Reshaping a nanobody against a DUF3572 protein

A histidine on one helix of the target, a DUF3572 domain-containing protein from Hyphomicrobiales, lay where all three binding loops (CDRs) of the starting nanobody met.

Target sequence: MNSSEETAIAILGWLANEPELLGRFLALTGTDPSSLRHAAADPGFLAGVVDFLMGHEPTLLAFCAATGTRPEDVVRAHAVLSGPDNPGDF

Starting nanobody: EVQLVESGGGLVQPGGSLTLSCAASGFNLSDFNMAWYRQAPGKKRELVAYITKIGLTAYMKSVKGRFTISRDNAKNSVYLQMNSLRAEDTAVYYCAAKGPFFKNYYWGQGTLVTVSS

This is the structural model for those sequences.
């Protein structure tokens, strides 16, 4: 599992303790709560969870503060997970 | 309809500068994360610079400190300022627009940048 996928998994783990945000994310993606473990193996789903976080700056900053993750690392994960398959030295 | 059009490419000497522009039509850039990619002959396309809809940026390591991505939502445009250009920066540069949950994914036609003596 690469560092971008690890970041996405960390976001999902953080959301698990944020019921209103988790509920909003699941509604936006049409994901049933019982499917989360299976969905977490899907790179497209992981890209979606990073995209959800990136869509609201206060939520992004709250995650970063709570976990010690730098905002740049989340942006990098978003860029890598959303793009064609060669991140190079990105 | 929906279109991204890059401009500003050309021939420049090593150490020189260029500004690439990408103008969007048919959709509102403010809803999109934007990227510049490049592809040199015989190489795979690579992500160069990324800017989110809220203005956060990330860069390819070899261009960080030399290139700056920016957006002007009022002009429906994104830019790449390229300074201290090197021969290795020679490529066709592509603008890409990435919508929420990566559903609306648009590409430009590319603009050629040649860095040569």
């Amino acid at each position: 599992m690469n560092s971008s996928e690890e970041t996405a998994i960390a976001i999902l783990g953080w959301l698990a303790n944020e019921p209103e945000l988790l509920g909003r994310f699941l509604a936006l993606t049409g994901t049933d709560p019982s499917s989360l473990r299976h969905a977490a193996a899907d790179p497209g789903f992981l890209a979606g969870v990073v995209d959800f976080l990136m869509g609201h700056e206060p939520t992004l900053l709250a995650f970063c503060a709570a976990t010690g993750t730098r905002p740049e690392d989340v942006v990098r994960a978003h860029a890598v997970l959303s793009g064609p398959d060669n991140p190079g030295d990105f | 309809e929906v279109q991204l059009v890059e401009s500003g490419g050309g021939l420049v000497q090593p150490g020189g500068s260029l500004t690439l522009s990408c103008a969007a039509s048919g959709f509102n850039l403010s809803d999109f994360n934007m990227a510049w990619y490049r592809q040199a002959p015989g190489k795979k396309r690579e992500l160069v610079a990324y800017i989110t809809k809220i203005g956060l940026t990330a860069y390819m390591k070899s261009v960080k400190g030399r290139f700056t991505i920016s957006r002007d939502n009022a002009k429906n445009s994104v830019y790449l300022q390229m300074n201290s250009l090197r021969a290795e920066d020679t490529a066709v540069y592509y603008c890409a627009a990435k919508g929420p949950f990566f559903k609306n994914y648009y590409w430009g036609q590319g603009t050629l940048v040649t860095v040569s003596s």

Every structure and outcome here came from computer prediction, with nothing measured in an experiment. Numbering runs sequentially along each chain, without an antibody scheme.

That histidine, His78, touched the binder's Asn33 in CDR1, Tyr50 in CDR2 and Phe102 in CDR3. The binder's Phe101 lay against target Thr29 and Gly48, while framework residues reached the target's tail between Pro84 and Phe90. Each variant was made from the best design so far and compared with it, and all changes were in the binder.

1. Asparagine in place of Pro100, valine in place of Phe102 and tryptophan in place of Tyr105, all in CDR3, were predicted to boost binding. Asn100 hydrogen-bonded to the backbone of target Asp51. Trp105 covered target Ser82, Gly83 and Pro84, which tyrosine had only grazed, and hydrogen-bonded to the Ser82 backbone. These gains apparently outweighed losing Phe102's contacts, and all three changes were kept.

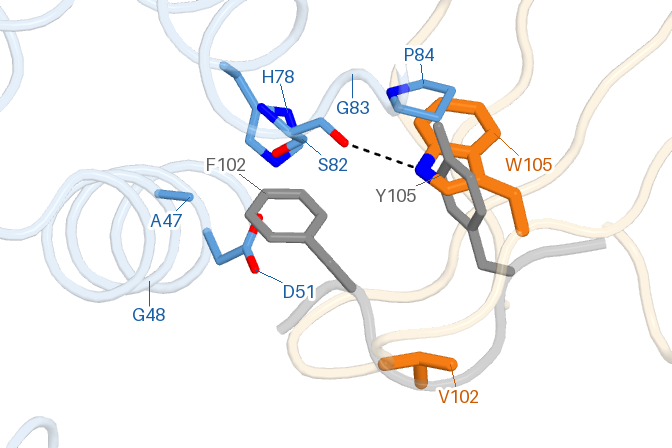
Tryptophan in place of Tyr105 and valine in place of Phe102 (old side chains gray, new orange), near target His78, Ser82 and Pro84 (blue). Dashes in these pictures mark polar contacts in a single prediction; a bond that most other predictions lack is treated as absent in the text.

2. Threonine in place of Asn33, methionine in place of Thr57 and tryptophan in place of Tyr59 greatly reduced predicted binding. The original residues had touched the target only lightly, and the variant could not be placed reliably, so the contacts left this loss unexplained.

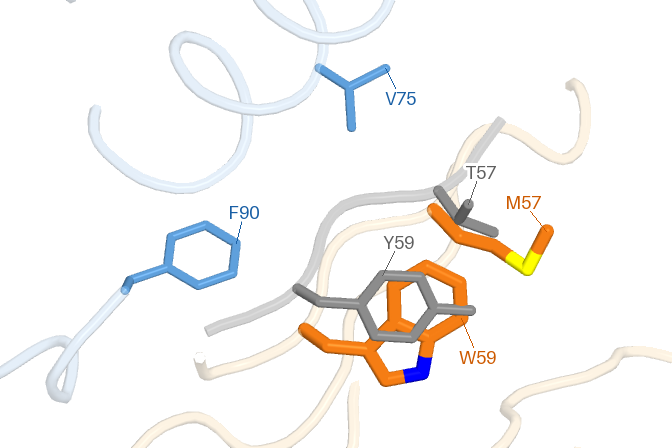
Tryptophan in place of Tyr59 and methionine in place of Thr57, with target Val75 and Phe90.

3. Serine in place of Asn33, phenylalanine in place of Ile54 and glutamate in place of Lys98 left predicted binding essentially unchanged. In CDR2, Phe54 rested on target Glu57 as isoleucine had. In CDR3, Glu98 gained a hydrogen bond to target His78, perhaps offset by losses elsewhere, including binder Lys61's backbone bond to target Asp89. The changes were not kept.

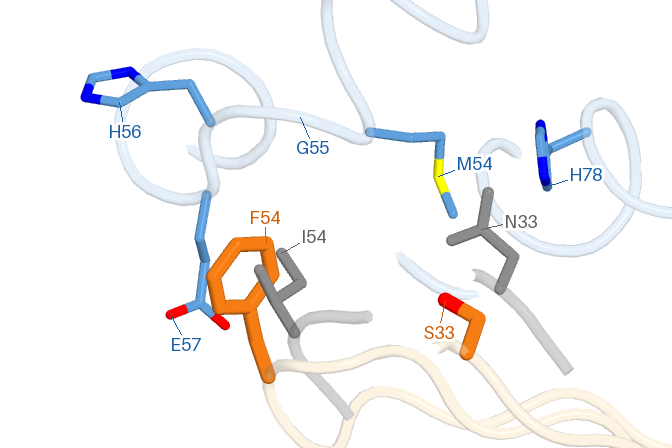
Phenylalanine in place of Ile54 and serine in place of Asn33, with target Glu57 and His78.

4. A variant with alanine in place of Tyr50, glycine in place of Lys53 and histidine in place of Tyr59 underperformed badly in silico. Tyr50 had lain across target Val75, His78 and Ala79 and hydrogen-bonded to the histidine. Alanine scarcely reached that helix, and the binder shifted. The missing ring was a plausible cause, though not an isolated one.

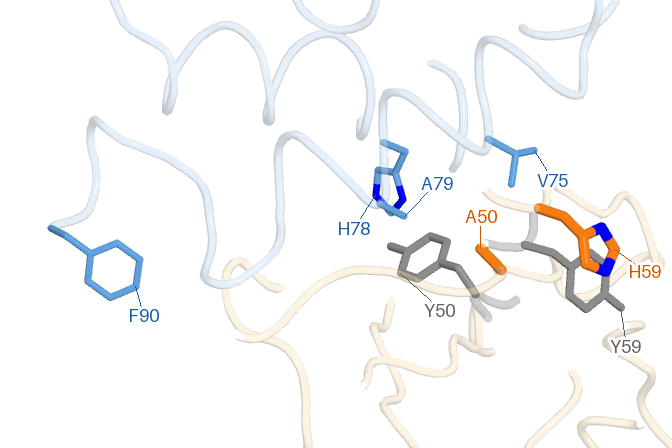
Alanine in place of Tyr50 and histidine in place of Tyr59, with target Val75, His78 and Ala79.

5. Arginine in place of Lys98 and leucine in place of Gly99 greatly improved predicted binding. Lysine had merely brushed target Asp51 and Ser82, whereas arginine formed a salt bridge with the first and leaned on the second, probably helped by its longer reach and broad charged tip. Binder Asn100 also gained a hydrogen bond to target His78. Leu99 made no lasting contact but may have stiffened CDR3. Both changes were carried forward.

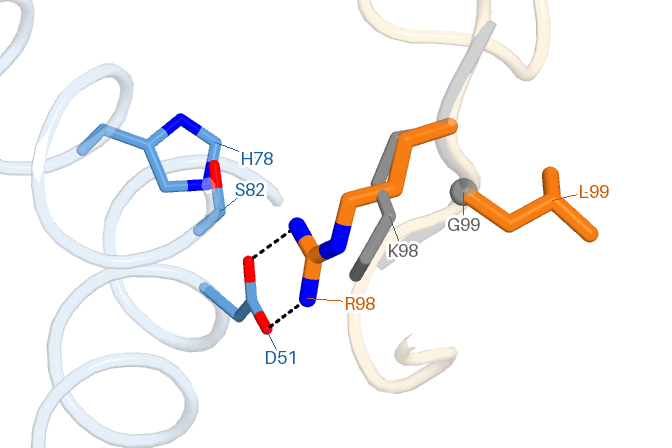
Arginine in place of Lys98 and leucine in place of Gly99, with target Asp51, His78 and Ser82.

6. Asparagine in place of Arg98, tyrosine in place of Asn100 and lysine in place of Phe101 were predicted to be highly damaging. The Arg98 salt bridge and Asn100's contacts disappeared. Phe101 had nestled among target Leu28, Thr29, Gly48, Asp51 and Phe52; lysine offered only a salt bridge to Asp51, seemingly a poor trade for covering that partly nonpolar patch.

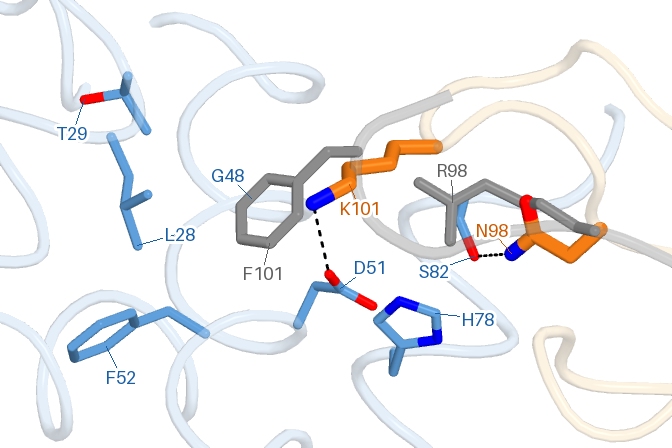
Lysine in place of Phe101 and asparagine in place of Arg98, with target Leu28, Asp51, Phe52 and Ser82.

7. With tyrosine in place of Phe32 and leucine in place of Asn100, predicted binding was reduced. Neither ring at CDR1 position 32 held a target contact. Leu100 sat against target Asp51 and Met54, but its hydrocarbon side chain could not reproduce asparagine's hydrogen bond to His78, which may explain the decline.

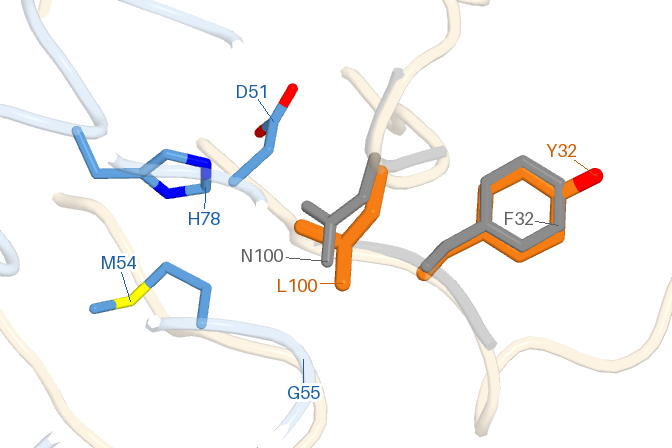
Leucine in place of Asn100 and tyrosine in place of Phe32, with target Asp51, Met54 and His78.

8. Valine in place of Tyr50 and leucine in place of Thr52 were predicted to diminish binding sharply. No trustworthy arrangement of the complex emerged. Valine lacked the ring and hydroxyl that had engaged target His78, and leucine may have been too bulky where threonine had met target Met54 and Val75.

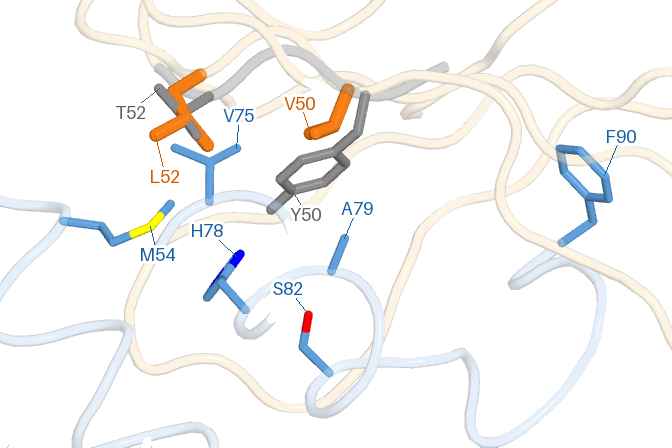
Valine in place of Tyr50 and leucine in place of Thr52, with target Met54, Val75 and His78.

9. The variant carrying tryptophan in place of Tyr50, histidine in place of Tyr59 and phenylalanine in place of Arg98 underperformed severely in silico. Its position on the target was uncertain. Phenylalanine could not supply arginine's salt bridge to target Asp51, and tryptophan, although aromatic, may not have fitted tyrosine's space beside target His78.

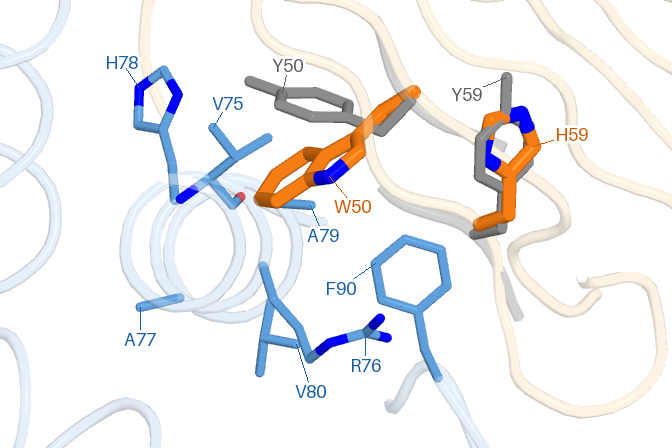
Tryptophan in place of Tyr50 and histidine in place of Tyr59, overlaid on the earlier design's pose, with target Val75, Arg76 and His78.

10. Glutamine in place of Asn33 and lysine in place of Arg98 strongly reduced predicted binding. Gln33 made fuller contact with target His78. Lysine still touched target Ser82 but missed the salt bridge to Asp51, and binder Asn100 lost its bond to His78. Since Leu99 remained, this suggested that arginine mattered in variant 5 and that positive charge alone was insufficient.

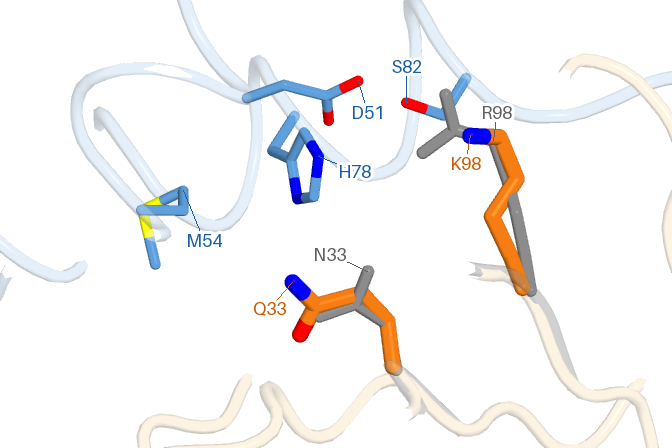
Lysine in place of Arg98 and glutamine in place of Asn33, with target Asp51, His78 and Ser82.

11. Serine in place of Asn33, lysine in place of Thr52 and glutamine in place of Arg98 were predicted to be very damaging. The modelled complex was too uncertain to show new contacts. Neutral glutamine could not preserve the charge pairing with target Asp51, and lysine probably suited the nonpolar target Met54 and Val75 poorly.

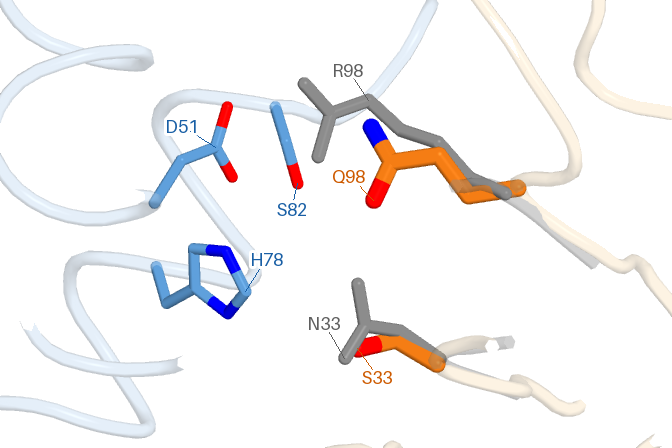
Glutamine in place of Arg98 and serine in place of Asn33, overlaid on the earlier design's pose, with target Asp51, His78 and Ser82.

12. With threonine in place of Tyr50, phenylalanine in place of Asn100 and leucine in place of Phe101, predicted binding fell steeply. The binder found no dependable placement. Side chains that had hydrogen-bonded to target His78 were removed along with the ring beside target Phe52, and any of these losses could have contributed.

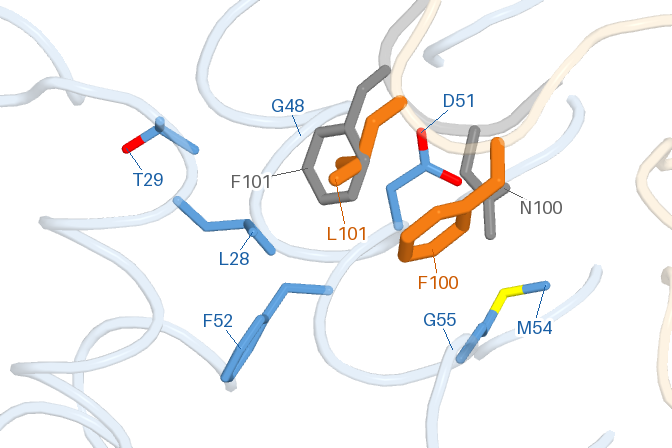
Leucine in place of Phe101 and phenylalanine in place of Asn100, with target Leu28, Asp51 and Phe52.

13. Arginine in place of Asn100, tyrosine in place of Phe101 and leucine in place of Trp105 were predicted to diminish binding greatly. Arg100 formed a salt bridge with target Asp51 while Arg98 lost its own, suggesting competition for the same partner. Tyr101 retained only target Gly48 and Asp51 from phenylalanine's patch, and Leu105 lost tryptophan's hold on target Ser82 through Pro84.

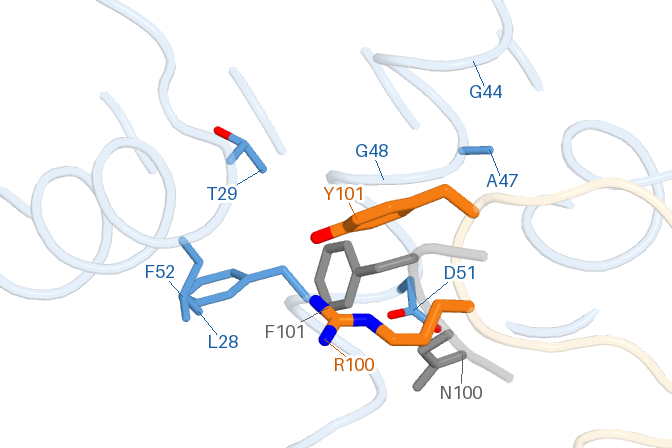
Tyrosine in place of Phe101 and arginine in place of Asn100, with target Leu28, Gly48, Asp51 and Phe52.

14. A variant with isoleucine in place of Leu29, alanine in place of Thr52 and methionine in place of Ile54 outperformed the best design so far in silico. The binder's new methionine kept contact with target Glu57 and also reached target Met54 and Leu60. Ala52 gave up most of threonine's contact, perhaps making room for the flexible methionine, while Ile29 in CDR1 stayed off the interface. All three were kept.

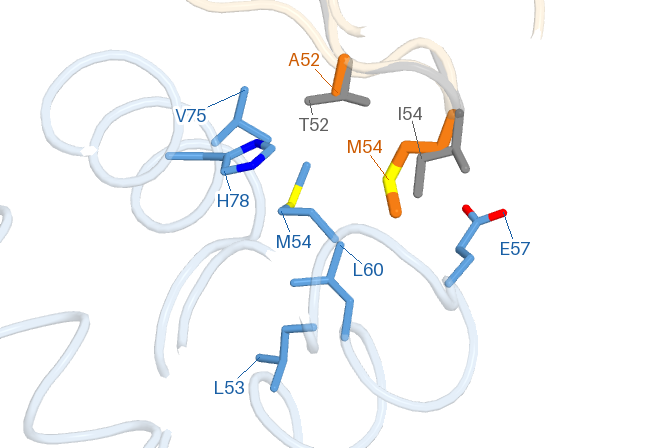
Methionine in place of Ile54 and alanine in place of Thr52, with target Met54, Glu57 and Leu60.

15. Histidine in place of Tyr50, histidine in place of Asn100 and asparagine in place of Phe101 left predicted binding far weaker. No reliable docking was obtained. Histidine may have been too short to span target Val75, His78 and Ala79 as tyrosine had, and small, polar asparagine was an unlikely match for target Leu28 and Phe52.

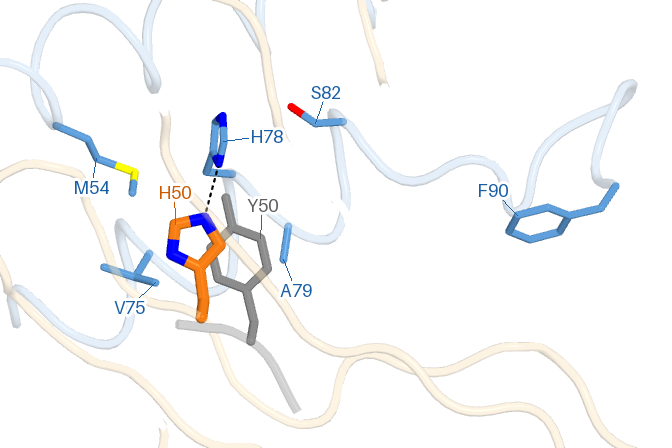
Histidine in place of Tyr50, with target Val75, His78 and Ala79.

16. Proline in place of Tyr50, arginine in place of Ala52 and methionine in place of Trp105 were predicted to be severely damaging. The new contacts could not be established. The variant lacked the rings that had covered target His78 and the loop at Ser82, and proline may also have distorted the binder's strand.

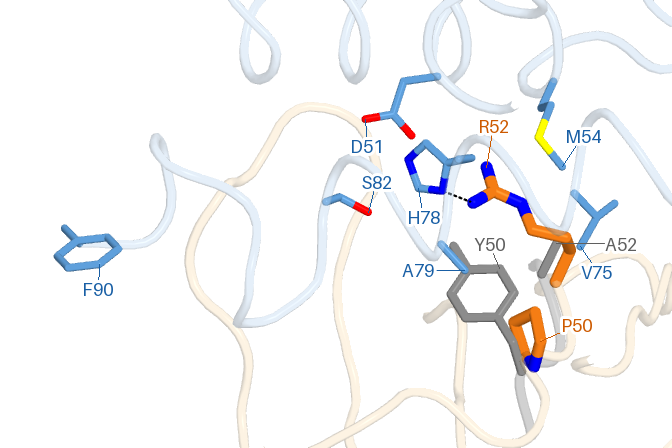
Proline in place of Tyr50 and arginine in place of Ala52, with target Met54, Val75 and His78.

17. Tyrosine in place of Phe32, arginine in place of Lys53 and isoleucine in place of the binder's Met54 were predicted to be tolerated, with no clear gain. Arg53 hydrogen-bonded to the backbone of target Gly55, possibly balancing isoleucine's lost reach to target Leu60. Tyr32 again made no lasting contact, and its tolerance here pointed toward Leu100 as the problem in variant 7. The changes were not adopted.

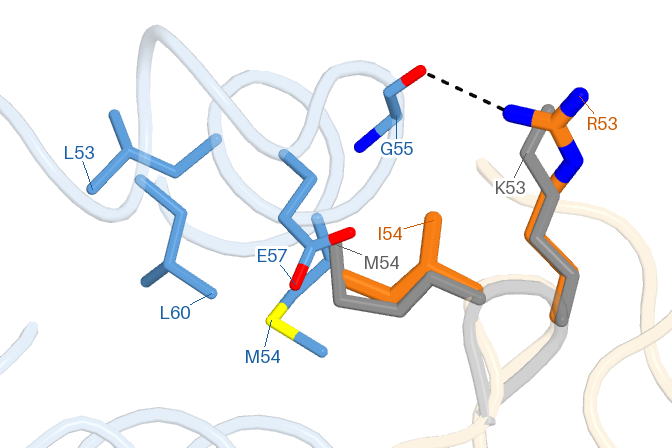
Isoleucine in place of binder Met54 and arginine in place of Lys53, with target Gly55, Glu57 and Leu60.

18. With histidine in place of Asn33, arginine in place of Asn100 and asparagine in place of Trp105, the design underperformed heavily in silico. His33 settled against target Met54 and His78, but Asn105 only skimmed target Pro84. As in variant 13, Arg100 paired with target Asp51 and Arg98 no longer did. Both variants also removed Trp105, so these effects could not be separated.

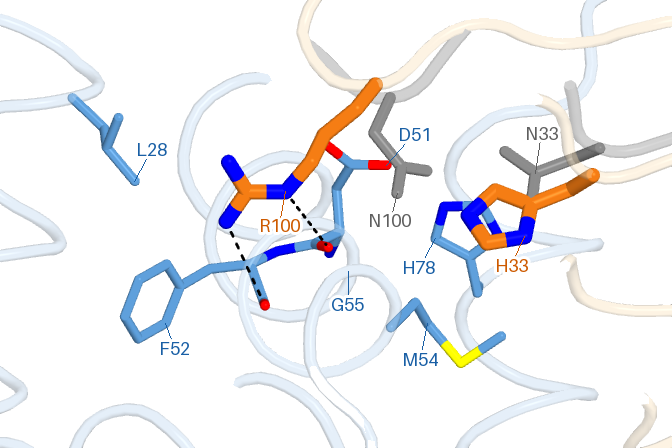
Arginine in place of Asn100 and histidine in place of Asn33, with target Asp51, Met54 and His78.

19. Leucine in place of Thr57, tryptophan in place of Tyr59 and tyrosine in place of Phe101 greatly reduced predicted binding. Tyr101 gained a hydrogen bond to the backbone of target Phe52 but lost contact with Leu28. Leu57 remained peripheral, Trp59 lacked the backbone bond to target Arg76, and framework contacts with target Asp85 and Phe90 disappeared. Trp59 and Tyr101 had each appeared in an earlier underperforming variant, so either could have been responsible.

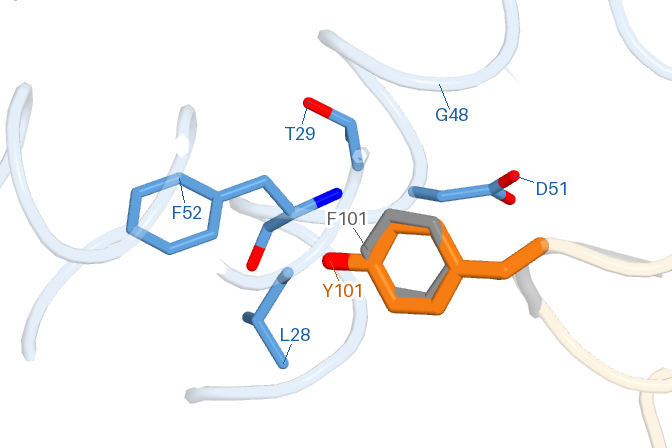
Tyrosine in place of Phe101, with target Leu28, Thr29, Asp51 and Phe52.

The best design overall was variant 14, with a confidently modelled interface and far better predicted binding than the start. It combined the changes from variants 1, 5 and 14: Ile29, Ala52, Met54, Arg98, Leu99, Asn100, Val102 and Trp105.

Final nanobody: EVQLVESGGGLVQPGGSLTLSCAASGFNISDFNMAWYRQAPGKKRELVAYIAKMGLTAYMKSVKGRFTISRDNAKNSVYLQMNSLRAEDTAVYYCAARLNFVKNWYWGQGTLVTVSS

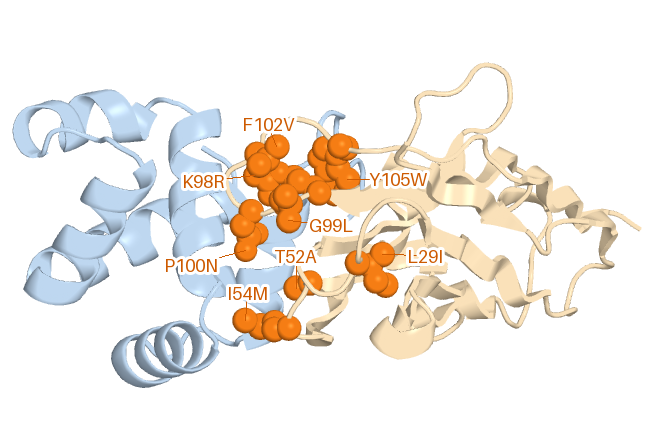
The final complex, with the target pale blue, the binder pale orange and side chains that differ from the start as orange spheres.

Against this target, the predictions favored a binder that met Asp51 and His78 with well-fitted polar groups and surrounded them with aromatic rings. The polar partners were arginine at binder position 98, for the salt bridge to Asp51, and asparagine at 100, for a hydrogen bond to His78. The rings were tyrosine at 50 across target Val75, His78 and Ala79, phenylalanine at 101 beside target Leu28 and Phe52, and tryptophan at 105 over target Ser82 through Pro84. At the edge, the predictions favored a small residue at binder position 52 and a hydrophobic one at 54, with the framework left in touch with target Asp85, Asp89 and Phe90.

The predictions disfavored replacing those rings or Arg98, even with close relatives, as well as a competing arginine or a hydrophobic residue at 100, a long side chain at 52 and tryptophan at 59. Because changes always came in groups, these preferences remained inferences. A new salt bridge or hydrogen bond was not enough to improve predicted binding when the variant also gave up the central contacts.